# A minibinder against acireductone dioxygenase

The target was acireductone dioxygenase from *Acidiphilium cryptum*.

Target sequence: MSTLRIFDDANPDAPLVATSDAARMAAELKSIGVRFERWESPVAIAADASPEEILEAYRPYLDRLMGETGAGSADVIKMTPDHPQAGTLREKFLNEHIHTEDEVRFFVRGSGHFVMHLDGKVYDAYCTEGDLISVPANTRHWFDAGSTPDFIALRIFTDTSGWVAHFTGDQISARFPVAA

Starting binder sequence: SEFLREFLKEFNEEVSREFIEIVDRVLEKNGFGLYHVYSSRFLRELRRELRKEFGRDFSEDDVEVLFIYL

Predicted structure:
Amino acid sequence: MSTLRIFDDANPDAPLVATSDAARMAAELKSIGVRFERWESPVAIAADASPEEILEAYRPYLDRLMGETGAGSADVIKMTPDHPQAGTLREKFLNEHIHTEDEVRFFVRGSGHFVMHLDGKVYDAYCTEGDLISVPANTRHWFDAGSTPDFIALRIFTDTSGWVAHFTGDQISARFPVAA
Amino acid sequence: SEFLREFLKEFNEEVSREFIEIVDRVLEKNGFGLYHVYSSRFLRELRRELRKEFGRDFSEDDVEVLFIYL
């Protein structure tokens, strides 16, 4: 059950917009150049599936997305609540950054908050299984899956250079703990 | 691993770029497609190249975390 909340970046306590309507979410995100879609009937994946198994199961979807976007690289981000590096990875993901290529994420399993910061606003896109989100290059953002992350997402870039995060140094995510 | 935790503290933008360059080199040199990034053969070749570049042994789990950490 994906949702969108939009905040003034000076006011984390009261969203300007809160909606779970897919058409409204897509329209609001489109206004800032972000593609959002709820895909129906995603391929079922076990929580313990290997990254290789996940990529193979999703090969037809990856081929379509890479064809649509011109993307040339993809990988899998998989987190479990008991991952030995969960704390370190969360600190990294919460750190506001950009990528120099468009970033496409598709949620295979679980959930997380893809949070974007621009034009004085914070866009908290809570993504769940079957959700696609595409963020333009150079959009300030972070990812928050809470203190017990449990998700599998496909990450797609034009090429591997897009995998490198460029951190802004802004601590804004600490003011927007959207995944409490 | 404890080594990985220390390495990640120093995993900045420049080190990230170096890691990706090694990934690209392994993919091209061995004819791997991007969908094979987690195969045993790819991981073995990547770990070999990482040892050459960073002077340290990376387990398969260490490498998986590096991809996630990017």

All structures and outcomes here were computed, and none was checked by experiment.

## Binder helices and the connecting loop

The first mutant carried the binder replacements S16W+R17W+Y35I. S16 had rested against target V164, which R17 only grazed, while Y35 had packed against target R59, L62 and M66 and hydrogen-bonded to D63. The combination was predicted to be deleterious, so the starting design remained the reference, the best design so far. No reliable pose emerged. Isoleucine lacks tyrosine's ring and hydroxyl, but the two bulky tryptophans could equally have been responsible.

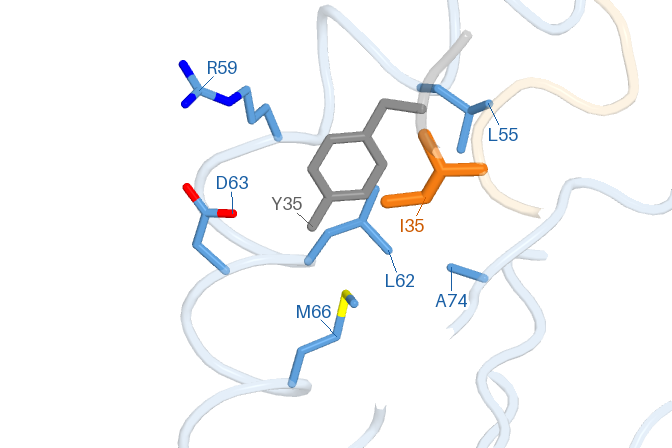
Binder Y35I near target R59, L62, D63 and M66, with the old side chain gray, the new one orange and target residues blue. These views use one predicted model apiece and draw its polar contacts as dashes; the description keeps to bonds found in a majority of the models.

In L4V+I68M, binder L4 had made no lasting contact, and I68 had lain against target L89 and F93. This pair was predicted to be neutral and was not kept. V4 reached target Q85, while M68 touched target I77, K78, H83 and L89. Flexible methionine may have traded one set of contacts for a comparable one.

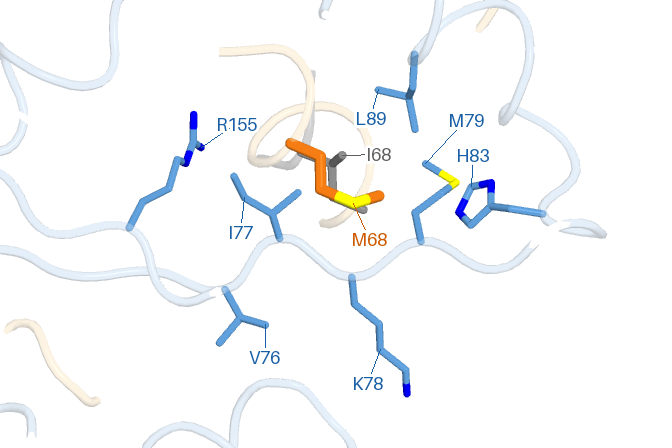
Binder I68M among target I77, K78, H83 and L89.

E13F+I20V+I68F altered the same isoleucine, along with E13, which had packed against and hydrogen-bonded to target H166, and I20, which had touched target T160 and W163. It was predicted to be deleterious, and the binder could not be placed with confidence. A lost hydrogen bond or crowding by either new ring was plausible, but no replacement could be singled out.

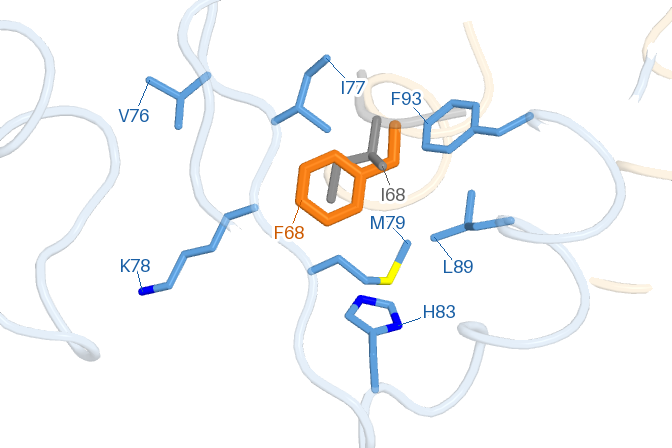
Binder I68F with target I77, H83, L89 and F93.

Next came R5S+L34P+F67P. R5 had brushed target Q85, L34 had covered target G72 and S73, and F67 had leaned on target W163 while its backbone hydrogen-bonded to target R155. The set was predicted to be neutral. P34 formed a backbone-to-backbone hydrogen bond with target A74, and P67 kept the R155 bond but lost the W163 packing. Elsewhere, binder F11 gained target K92, while binder Y38 lost target P51 and V76. Gains and losses may have cancelled.

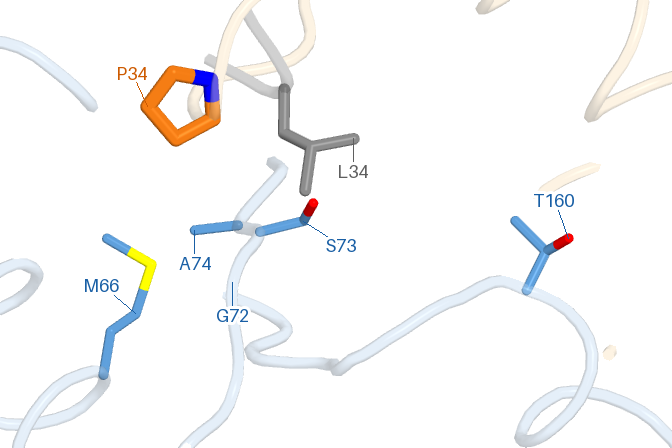
Binder L34P beside target G72, S73 and A74.

Y38V changed a single loop residue, which had packed against target P51 and hydrogen-bonded to the backbone of target V76. The replacement was predicted to be deleterious. There was no trustworthy pose to inspect, but a short, branched valine probably could not span the distance that the ring had covered.

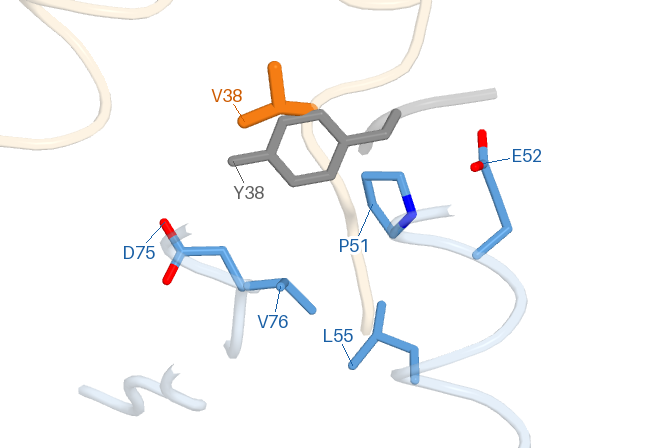
Binder Y38V near target P51, E52 and V76.

## The binder's C-terminal segment and other contact points

V23I+I68M paired a position with no steady target contact, V23, with the isoleucine that had touched target L89 and F93. Predicted to be neutral, it left the reference unchanged. I23 reached target W163 and M68 met target I77 and L89, while binder Y69 lost its contact with L89. New contacts thus did not guarantee a better prediction.

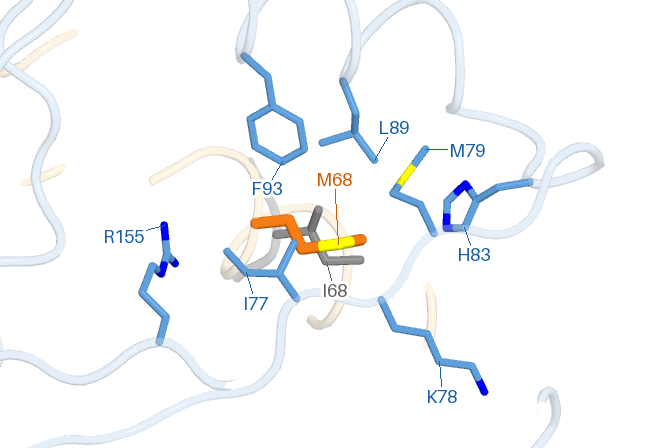
Binder I68M with target I77, L89 and F93.

In R17Y+S39R+L70E, R17 and S39 had only skimmed target V164 and E52, respectively. The terminal L70 had packed against target W163, with its backbone hydrogen-bonded to target K92. This mutant was predicted to be deleterious and gave no dependable pose. One possible cost was placing a charged carboxylate where leucine had covered an aromatic surface.

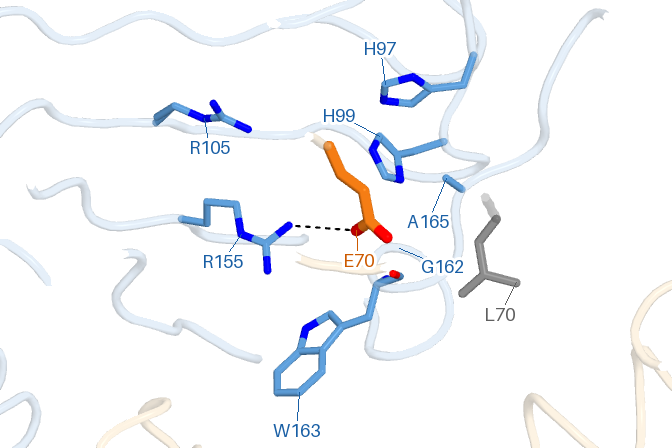
Binder L70E near target R105, R155 and W163, with the old binder laid onto the new pose.

E13T+L70E again removed the leucine that had touched target W163, together with the glutamate bonded to target H166. It too was predicted to be deleterious, and its placement was uncertain. Suspicion fell on the shared L70E, although threonine may also have been too short to reach the histidine.

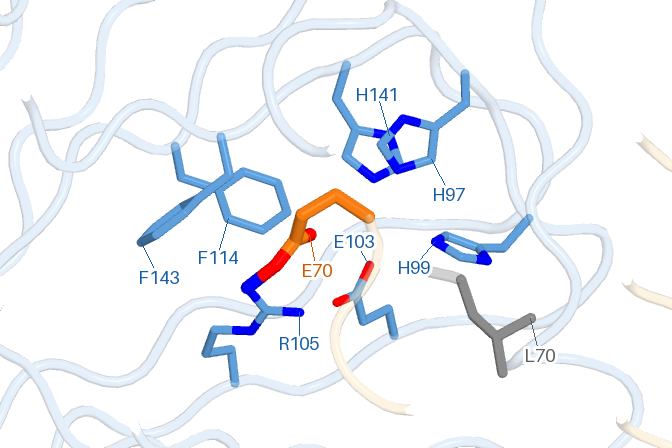
Binder L70E near target H97, H99, E103 and R105, with the old binder overlaid on the new pose.

E13T+E64M+Y69W also changed the partner of target H166. E64 had lain at the fringe of target P51, and Y69 had packed against target L89 and K92, hydrogen-bonding to the latter through its backbone. Together the replacements were predicted to be deleterious, again without a reliable pose. Every mutant lacking E13 had fared poorly, which suggested that its hydrogen bond mattered, though it was never replaced alone.

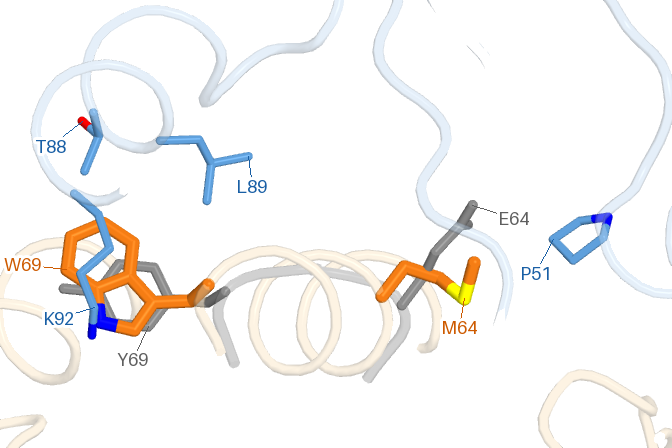
Binder Y69W and E64M with target P51, T88, L89 and K92.

In S1N+Y38F+V65I, S1 had grazed target Q85 and V65 had packed against it, while Y38 had engaged target P51 and the V76 backbone. The trio was predicted to be neutral, though its pose was too uncertain to read contacts from. Phenylalanine keeps the ring without the hydroxyl, so the contrast with Y38V hinted that the ring mattered more than the hydrogen bond.

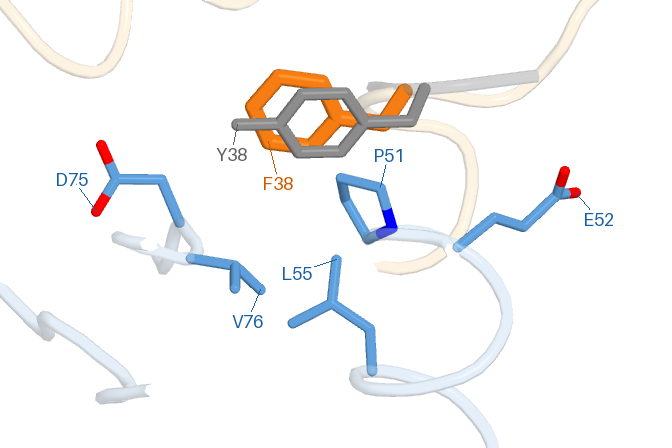
Binder Y38F beside target P51, L55 and V76.

## Around target W163

I20V alone shortened the binder side chain that had rested on target T160 and W163. It was predicted to be beneficial and became the reference. V20 kept both contacts and added target V164, which binder S16 no longer packed against, and binder Y69 gained target T88. The smaller residue may have let the helix settle differently. The same replacement had been part of a deleterious triple, showing how companions can mask a useful change.

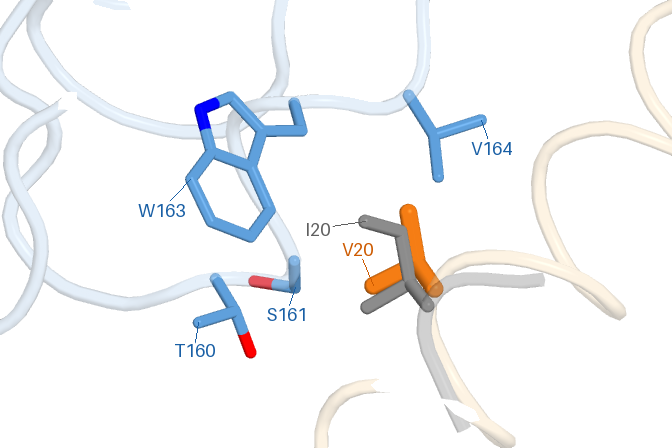
Binder I20V against target T160, W163 and V164.

V23I+L34V was built on that reference, in which V23 had only brushed target W163 and L34 had touched target M66, G72, S73 and A74. The pair was predicted to be beneficial and was carried forward with V20. I23 packed against target W163, while V34 retained just G72 and S73. Isoleucine's extra carbon plausibly improved the fit against the tryptophan, but V23I had also appeared in a neutral mutant, so the credit could not be divided.

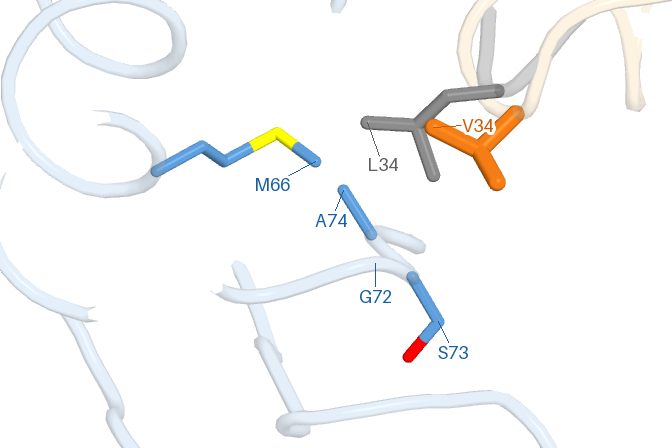
Binder L34V beside target M66, G72, S73 and A74.

L4V+F67I changed a leucine with no steady contact and the phenylalanine that had packed against target W163 and bonded through its backbone to target R155. This was predicted to be deleterious. V4 scarcely reached target Q85, and I67 kept the backbone bond but lost the packing. Binder V20 also lost target W163 and V164, and binder L8 lost target T88, suggesting a wider shift that gains elsewhere did not offset.

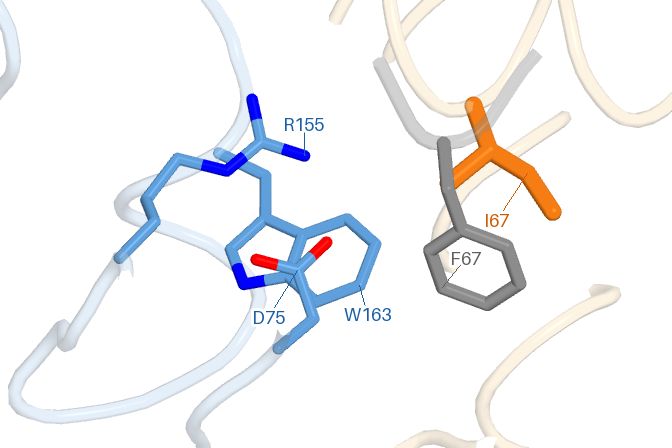
Binder F67I with target D75, R155 and W163.

F67I was then made alone, taking the same ring away from target W163. It was predicted to be strongly deleterious, and no credible pose was found. Lost packing was probably not the whole explanation, since proline had been tolerated here in an earlier combination. Isoleucine branches close to the backbone and may have fitted this helical site poorly. The contacts did not explain why the penalty was milder alongside L4V.

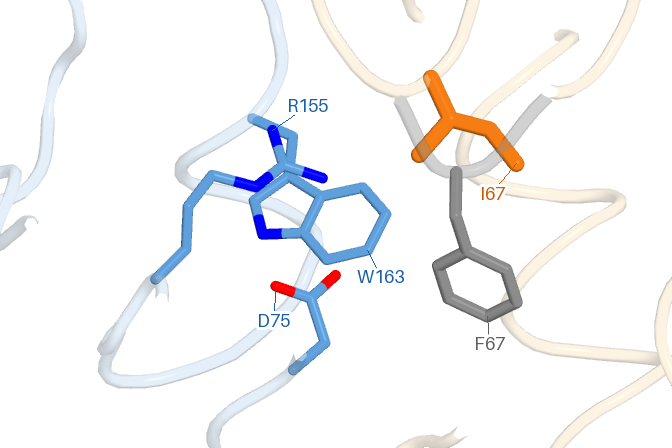
The single binder replacement F67I near target D75, R155 and W163.

I23A trimmed another binder side chain that had lain against target W163. The change was predicted to be deleterious, and the reference stood. A23 hardly reached the tryptophan, and although some contacts appeared elsewhere, binder L8 lost target T88 and binder Y38 lost target E52. This single replacement supported the idea that position 23 needed enough hydrophobic length to reach the ring.

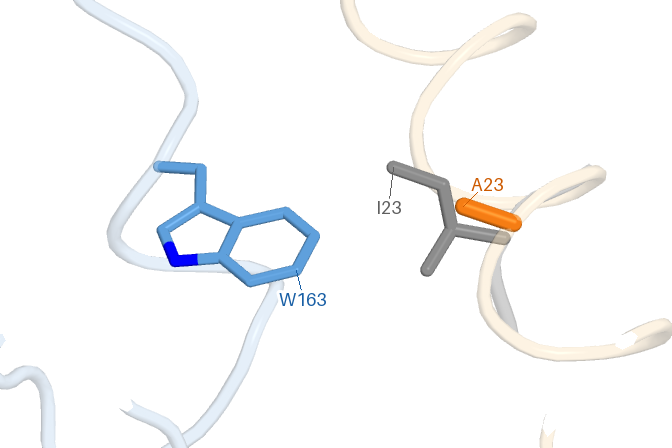
Binder I23A facing target W163.

## Target T88, T160 and V164

In R5E+S16A+D24N, R5 had lightly touched target P84 and Q85, S16 had skimmed target V164, and D24 had hydrogen-bonded to target T160. The mutant was predicted to be beneficial and became the reference. E5 hydrogen-bonded to target T88, A16 packed against V164, and N24 preserved the T160 bond without a charge. Glutamate can accept a hydrogen bond from threonine, and alanine suits both a helix and a nonpolar neighbor, but none of the three was tested separately.

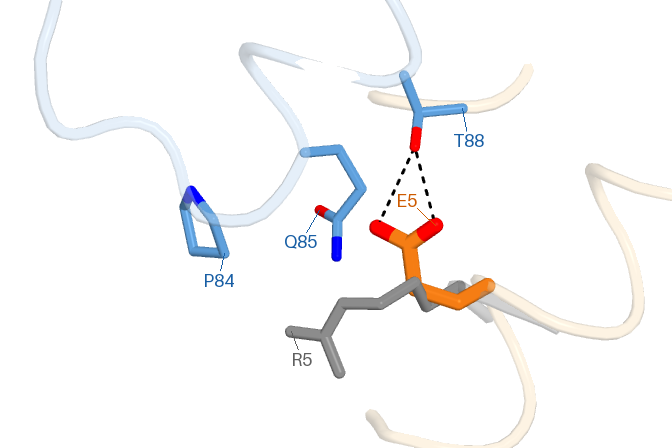
Binder R5E near target P84, Q85 and T88.

## The whole interface

The best design overall carried R5E+S16A+I20V+V23I+D24N+L34V. It was predicted to be far better than the start, with moderate confidence in its modelled interface.

Final binder sequence: SEFLEEFLKEFNEEVAREFVEIINRVLEKNGFGVYHVYSSRFLRELRRELRKEFGRDFSEDDVEVLFIYL

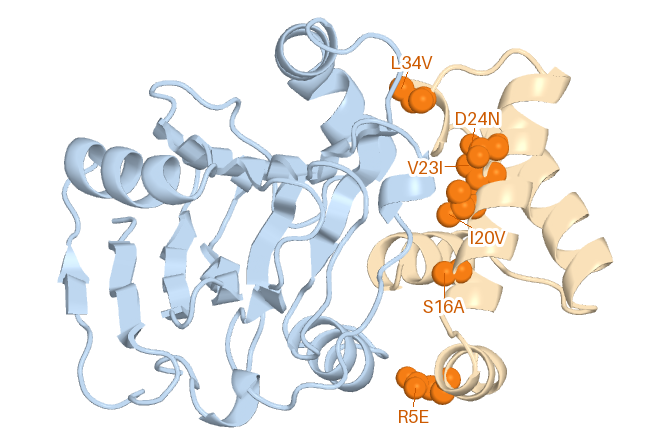
The final complex, with the target pale blue, the binder pale orange and side chains that differ from the start as orange spheres.

The predictions favored carefully sized nonpolar side chains around target W163 and V164: valine at binder position 20, isoleucine at 23 and phenylalanine at 67, each supported by a single replacement. Binder A16, V34 and L70 had support only from combinations, as did the hydrogen-bonding E5, E13 and N24, which faced target T88, H166 and T160, respectively. In the binder loop, the predictions favored an aromatic ring at 38 near target P51 and, less certainly, tyrosine at 35 beside target D63. Binder I68 and Y69 covered the patch around target L89, where methionine at 68 also appeared tolerable.

The clearest binder replacements to avoid were F67I, I23A and Y38V. More tentatively, the predictions also disfavored glutamate at 70, the loss of E13, and large aromatic residues at 16 and 17.